# Substitutions in an antibody Fv against the ribonuclease P protein component

The target was the ribonuclease P protein component from Eubacteriales.

Target sequence (residues named without a prefix): MKFTTSLKKNHEFKRVYTRGKSVASSHVVLYCLKNGYNANRLGITVGSKVGNAVIRNRVRRRLKEIYRISEDMFSKGWDLVLVSRVRAGEADFKEIRSDFLQVAAKLGLVKQPGLKKEC

Starting Fv (heavy chain H: and light chain L:, each numbered sequentially): VH: QVKLVQSGAEVKKPGASVKVSCKASGYTFINHDYAWVRQAPGQGLEWIGEIEAVDGYTNYAQKFQGRATMTADTSTSTVYMELSSLRSEDTAVYYCARVGHIPEYFEVWGQGTTVTVSS VL: DIQMTQSPSSLSASVGDRVTITCQASQDIDGNLNWYQQKPGKAPKLLIYYADDLASGVPSRFSGSGSGTDYTFTISSLQPEDIATYYCQQSYSYPDTFGGGTKVEIK

Co-folded model of the target and the binder:
């Protein structure tokens, strides 16, 4: 990660859920909340209904990797929570990534080449 | 204001079907999931199933598999639950509820719809 | 299916009393347990989610605790408006299941 650290504390996740904006897709939900820093913070949540611990850990690793490879496209200054939906447990990596990029674009979090745009 | 408004009371004969509606307002309908829960007279709460509004993906309790059908209409911000082959034991108040994304909980409830099945 | 055993089924207490309700899951639910209040003729209302998190606008006299299979709901000082039936509910795995309920009355 170049400019993103982890959300760690439960109250940090709750603030993003309650005060942030969100967009849902079939495999993920993305929440964003402006944080006032020149950096991002990322929380990842994989619910119990996704599968057993092995499946949930695989999904978590995939979500982290999807963000990591896309980080350079993101605007700075956001607290982000990336939530897996149940079907992410059985989905292909490319399907999850496609959904992630779609929801990020809908939230205005992904900047275009030569332009600065923010959520 | 965030709310769920359900259709009115129904009286049905055994063997008939009933379709209950639940109209959402005050928030972005497609970003949420919806559950149906029923309560027989003097009894506790029983989960029927849930639907993801984004694309209509459903999960049903085994007891209702094959009899319950849930749908979502994004153009009207409305979810539906249809229960077929009604029996007297299906007499209950039927609730819709908005499912919280993380962790799952029933955050906002409709007012309930009384369905009476009698010969 | 995960069975939720809630106790007691009913209780009577005085205003100001501490009230405790327990809920036991048939398997580990990893804190995925919610508590609801239902007054006669009304829909349930979420009080506590994820074992111990207070829902928005809920008075602080309500609290939850527990882990694994054993969970506890507490009203620290019972008020007249707390007369209701209380339900636990697990959201760990499909199908979601509820406890049998606890009817709370004032003496």
């Amino acid at each position: 990660m170049k400019f993103t650290t982890s959300l760690k504390k439960n109250h940090e996740f709750k603030r993003v859920y309650t005060r942030g904006k969100s967009v849902a897709s079939s495999h993920v939900v993305l929440y964003c909340l402006k944080n006032g820093y020149n950096a991002n913070r990322l929380g990842i949540t994989v619910g119990s209904k996704v599968g057993n611990a092995v499946i949930r850990n695989r999904v978590r690793r995939r979500l982290k990797e999807i963000y990591r490879i896309s980080e350079d496209m993101f605007s700075k200054g956001w607290d982000l929570v990336l939530v897996s939906r149940v079907r992410a447990g059985e989905a292909d990596f490319k399907e999850i990534r496609s959904d992630f990029l779609q929801v990020a674009a809908k939230l205005g979090l992904v900047k275009q080449p030569g332009l600065k745009k923010e959520c | 204001q965030v709310k769920l408004v359900q259709s009115g009371a129904e009286v049905k004969k055994p063997g008939a079907s009933v379709k209950v509606s639940c109209k959402a307002s005050g928030y972005t309908f497609i970003n949420h999931d919806y559950a149906w829960v029923r309560q027989a007279p003097g009894q506790g709460l029983e989960w029927i199933g849930e639907i993801e509004a984004v694309d209509g993906y459903t999960n049903y309790a085994q007891k209702f598999q094959g009899r319950a059908t849930m749908t979502a209409d994004t153009s009207t911000s409305t979810v539906y639950m249809e229960l077929s082959s009604l029996r007297s034991e299906d007499t209950a108040v039927y609730y819709c509820a908005r499912v919280g994304h993380i962790p799952e909980y029933f955050e906002v409830w409709g007012q309930g719809t009384t369905v009476t099945v009698s010969s | 299916d995960i069975q939720m055993t809630q106790s007691p089924s009913s209780l009577s207490a005085s205003v100001g009393d501490r009230v405790t309700i327990t809920c036991q899951a048939s398997q580990d639910i990893d804190g995925n347990l919610n508590w609801y209040q239902q007054k006669p003729g009304k829909a349930p209302k979420l009080l506590i989610y994820y074992a111990d998190d207070l829902a928005s606008g809920v008075p602080s006299r309500f609290s939850g605790s527990g882990s694994g299979t054993d969970y506890t709901f507490t009203i620290s000082s019972l008020q007249p408006e707390d007369i209701a039936t209380y339900y636990c509910q697990q959201s760990y795995s499909y199908p979601d299941t509820f406890g049998g309920g606890t009817k709370v009355e004032i003496k």

All structures and effects on binding were computed with a model rather than measured.

## Round 1: H:N31S + H:D55N + L:Y94D

In the starting design, the first parent, H:N31 in CDR-H1 hydrogen-bonded to the target backbone at S22 and A24. H:D55 in CDR-H2 hydrogen-bonded to S26 and formed a salt bridge with R87, while L:Y94 in CDR-L3 lay against K49 and V86.

Predicted binding was greatly reduced, and the model could not place the variant reliably. Losing a charge pair and an aromatic contact may have contributed, but the effects could not be separated.

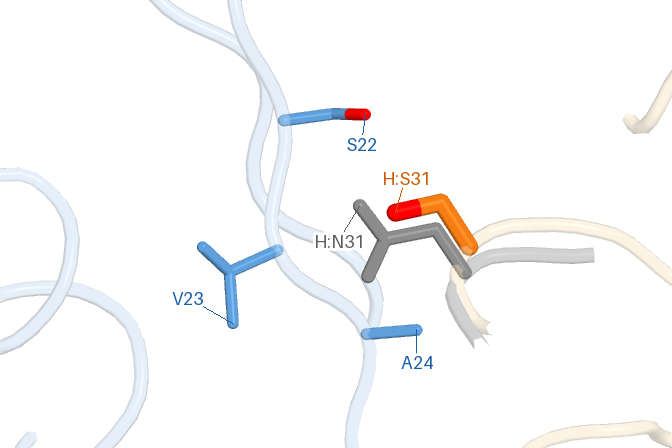
H:N31S is shown near target S22, V23 and A24, with the old side chain gray, the new one orange and target residues blue. The close-ups each come from a single predicted structure, whose polar contacts are dashed; the text follows the consensus of the predictions, so the two can differ.

## Round 2: H:Y57S + L:Y92D + L:Y94T

Three tyrosines gave way to smaller polar residues. H:Y57 had rested on R87, L:Y92 on S48, which its backbone also hydrogen-bonded, and L:Y94 on K49 and V86.

By the model, this variant was far less likely to bind. No dependable pose emerged, possibly because the short side chains could not replace the rings' broad packing surfaces.

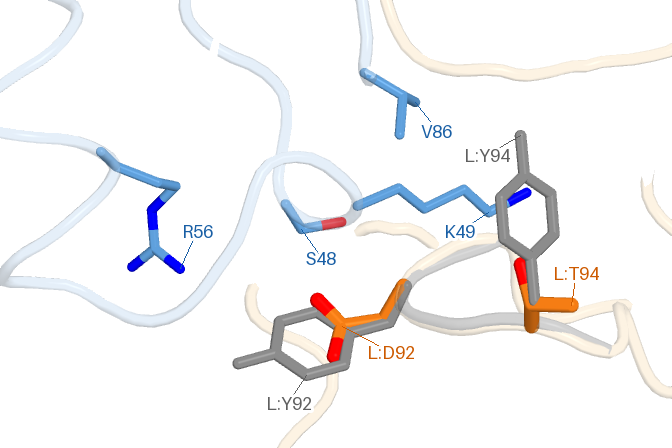
L:Y92D + L:Y94T is overlaid on the parent's pose beside target S48, K49, R56 and V86.

## Round 3: H:E52Y + H:G100F + H:E104N + L:N32S

H:E52 formed salt bridges with R85 and R87, and H:E104 with K49. H:G100 in CDR-H3 had no stable contact, and L:N32 only grazed S48.

Predicted binding improved, and the variant became the parent. H:F100 now packed against Y17, H:Y52 lay along R85 and R87, and H:N104 hydrogen-bonded to K49, while L:S32 remained marginal. Elsewhere, H:D55 gained packing with S26 and H:H101 lost packing with target Y31. The added aromatic surface may have outweighed the lost salt bridges, although no substitution was tested alone.

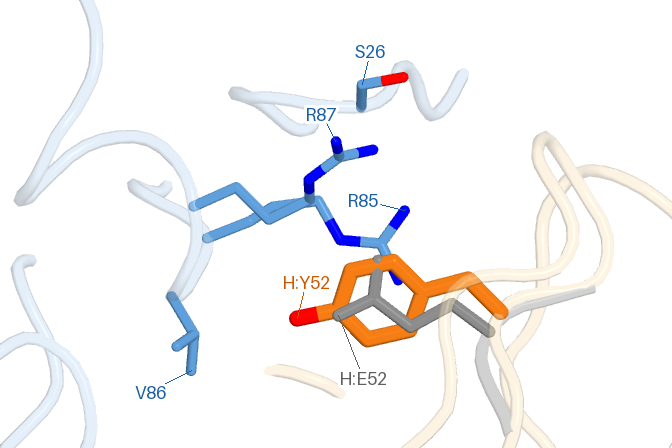
H:E52Y is shown with target S26, R85, V86 and R87.

## Round 4: H:D33W + H:D55Q + L:D53T + L:S93D

Each replaced aspartate had a basic partner: H:D33 paired with R85, H:D55 with R87 and L:D53 with K14. H:D55 also hydrogen-bonded to S26, while L:S93 scarcely reached K49.

The combination was predicted to be very harmful. Its pose was uncertain, but removing three salt bridges to this positively charged surface was a plausible cause.

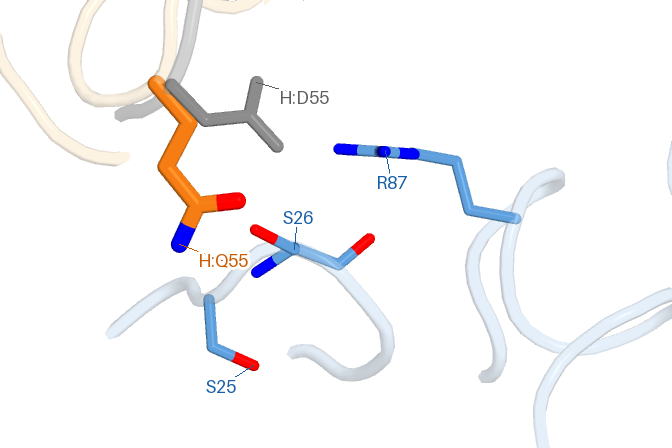
H:D55Q is overlaid on the parent's pose beside target S25, S26 and R87.

## Round 5: H:P103Y

H:P103 sat in CDR-H3 without a consistent target contact.

The variant was a better predicted binder and was carried forward. H:Y103 only brushed K14 and Y17. H:H101 gained a hydrogen bond to target Y31, whereas H:I102 lost contact with T45 and H:N104 lost its hydrogen bond to K49. These contacts did not clearly explain the gain; replacing proline may have let the loop settle differently.

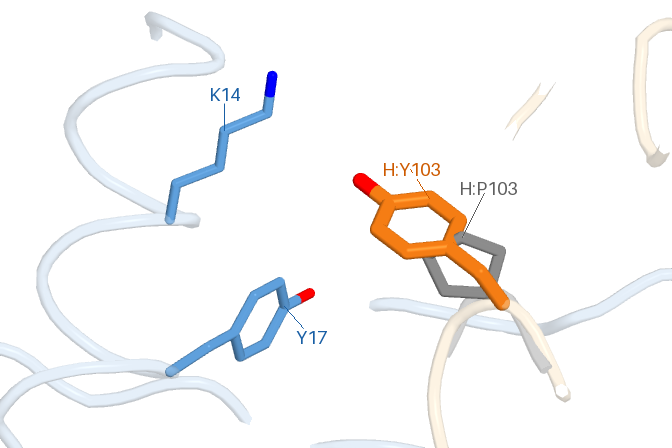
H:P103Y is shown with target K14 and Y17.

## Round 6: L:D53W

In CDR-L2, L:D53 formed a salt bridge with K14.

Tryptophan reduced predicted binding, so the parent was kept. The indole packed against N10 and K14, but this apparently did not repay the loss of the charge pair, even with new packing between H:Y103 and Y17.

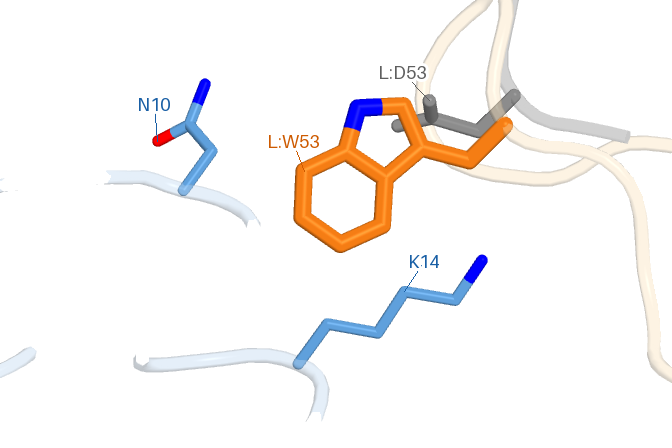
L:D53W is shown with target N10 and K14.

## Round 7: H:N31L + H:Y57E + H:I102L + L:S93A

H:N31 touched V23 and hydrogen-bonded to the backbone on either side of it. H:Y57 lay on R87, H:I102 fitted against Y17 and V83, and L:S93 skimmed K49.

The result was a much poorer predicted binder, with no trustworthy pose. Leucine's side chain could not supply the hydrogen bonds of H:N31, and different branching at H:102 might have disturbed packing, but neither explanation was isolated.

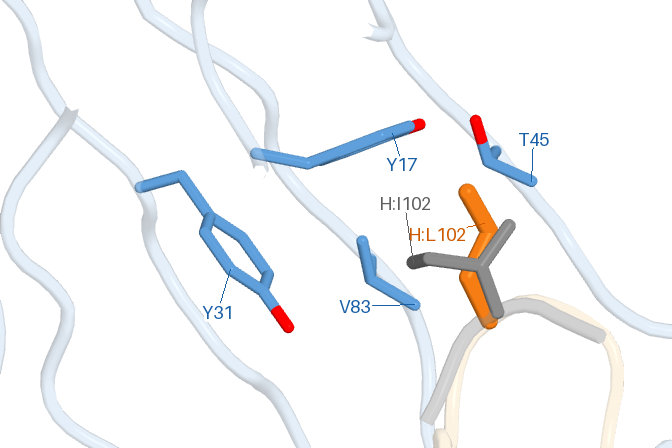
H:I102L is shown with target Y17, Y31, T45 and V83.

## Round 8: H:N31Y + H:Y57E + H:H101L + L:Y92S

In the parent, H:N31 engaged S22 through A24, H:Y57 met R87 and L:Y92 covered S48. H:H101 touched V29 and hydrogen-bonded to target Y31.

Predicted binding was sharply reduced despite several new contacts. H:Y31 packed against V23 and A24, H:E57 formed a salt bridge with R87, and H:L101 reached V29, V83 and R85. However, the hydrogen bonds from H:31 and H:101 disappeared, L:S92 kept only its backbone bond, and L:Y94 lost V86. Together, these losses probably outweighed the gains.

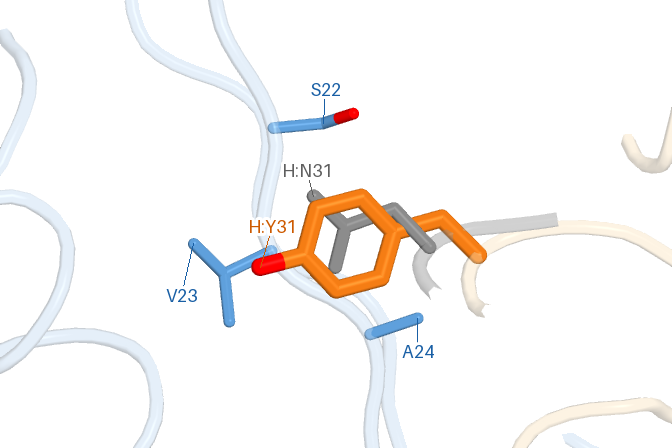
H:N31Y is shown with target S22, V23 and A24.

## Round 9: H:N104L + L:S32R + L:Y49V + L:Y92W

H:N104 rested against K49 and L:Y92 against S48. L:S32 made slight contact with S48, as did the framework residue L:Y49 with K14.

This set was predicted to be strongly harmful. H:L104 and L:W92 preserved their predecessors' contacts, L:R32 still grazed S48, and L:V49 had no stable partner, so the contacts explained little. An added positive charge near a basic surface was one possible liability.

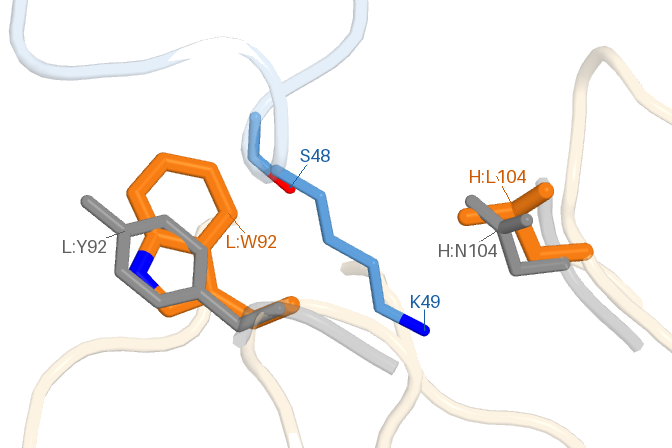
L:Y92W + H:N104L is shown with target S48 and K49.

## Round 10: H:N31D + H:N104E + L:S32N

Two substitutions restored starting residues, at H:104 beside K49 and L:32 near S48. The third placed a charge at H:31, where asparagine contacted V23 and the backbone of S22 and A24.

The model rated the variant more likely to bind, and it became the parent. H:E104 recovered the K49 salt bridge, H:D31 retained V23 and the A24 hydrogen bond, and L:N32 stayed peripheral. L:Y49 gained a hydrogen bond to K14, while H:H101 lost its bond to target Y31. Better charge complementarity was a likely reason, though the credit belonged to the set.

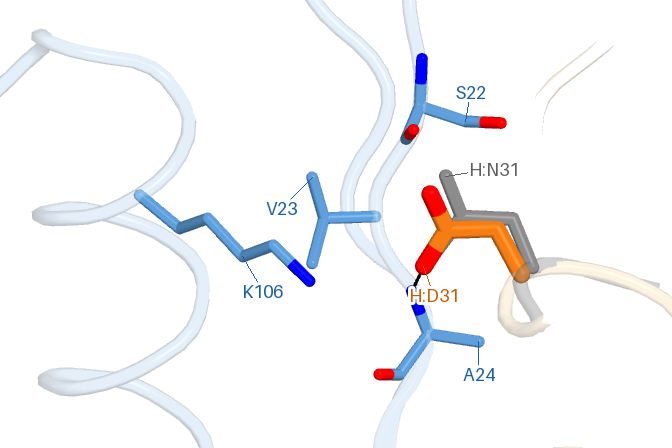
H:N31D is shown with target S22, V23, A24 and K106.

## Round 11: L:Y94H

The ring of L:Y94 spanned K49 and V86.

Histidine made a poorer predicted binder and was not kept. It touched K49 but no longer V86, suggesting that the smaller, more polar ring could not cover both.

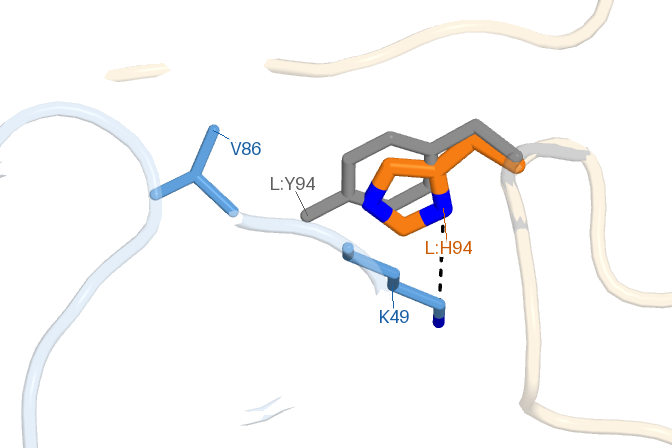
L:Y94H is shown with target K49 and V86.

## Round 12: H:Y52A

In CDR-H2, H:Y52 lay against R85.

Predicted binding was essentially unchanged, and the parent was retained. Alanine hardly reached R85, so the ring seemed dispensable in this background. Its packing was therefore a doubtful explanation for the gain in round 3.

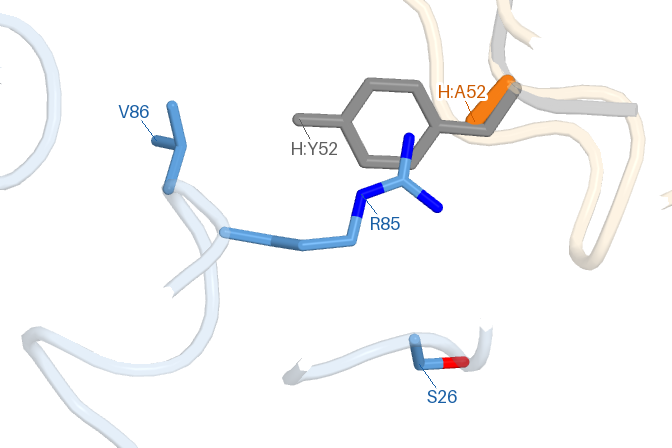
H:Y52A is shown with target S26, R85 and V86.

## Round 13: H:H101I

H:H101 in CDR-H3 packed against V29.

With isoleucine, predicted binding was greatly reduced. The V29 contact persisted, leaving the loss unexplained by contacts alone. Since the leucine variant in round 8 also fared badly, histidine's flat shape or polarity may have mattered.

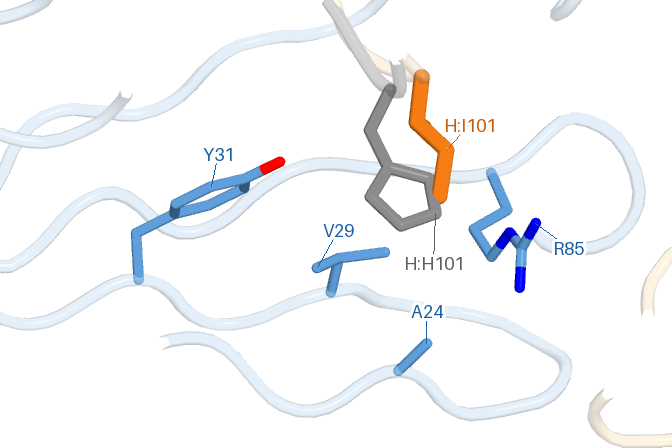
H:H101I is shown with target A24, V29, Y31 and R85.

## Round 14: L:Y94R

Arginine replaced L:Y94, the tyrosine contacting K49 and V86.

This variant was far less likely to bind, by the model, and the parent stood. Like histidine, arginine kept K49 and lost V86. Its larger penalty plausibly reflected repulsion from the lysine.

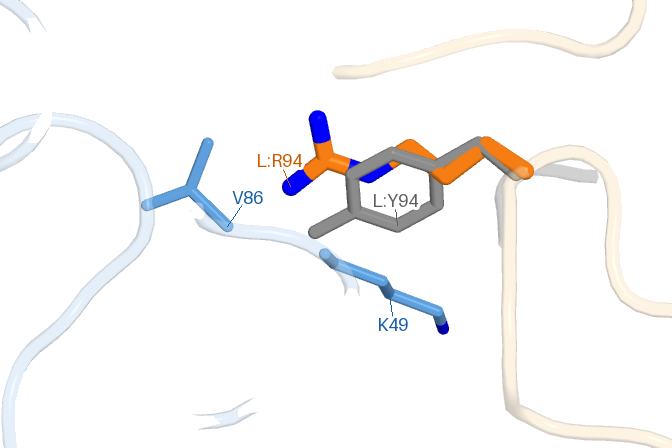
L:Y94R is shown with target K49 and V86.

## The resulting design: H:N31D + H:E52Y + H:G100F + H:P103Y

The best design came from round 10 and was a far better predicted binder than the start, with a confidently modelled interface.

Final Fv: VH: QVKLVQSGAEVKKPGASVKVSCKASGYTFIDHDYAWVRQAPGQGLEWIGEIYAVDGYTNYAQKFQGRATMTADTSTSTVYMELSSLRSEDTAVYYCARVFHIYEYFEVWGQGTTVTVSS VL: DIQMTQSPSSLSASVGDRVTITCQASQDIDGNLNWYQQKPGKAPKLLIYYADDLASGVPSRFSGSGSGTDYTFTISSLQPEDIATYYCQQSYSYPDTFGGGTKVEIK

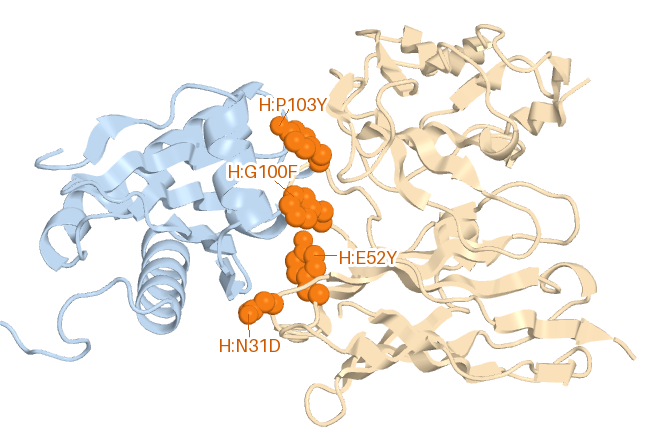
The whole final complex is shown with the target pale blue, the binder pale orange and side chains that differ from the start as orange spheres.

The predictions favored acidic side chains facing the target's basic residues: H:D33 at R85, H:D55 at R87, L:D53 at K14, and H:E104 and L:D96 at K49. Of these, only L:D53 was tested alone. They also favored tyrosine at L:94, spanning K49 and V86, and histidine at H:101 beside V29.

Combined substitutions gave less direct support for a small hydrogen-bonding residue at H:31, tyrosines at H:57 and L:92, and hydrophobic packing around Y17 by H:F100 and H:I102. Tyrosine was preferred to proline at H:103, whereas H:52 tolerated alanine. The model disfavored trading salt bridges for bulk at L:53, shrinking the CDR-L3 tyrosines, placing an aliphatic residue at H:101 and adding positive charge near K49.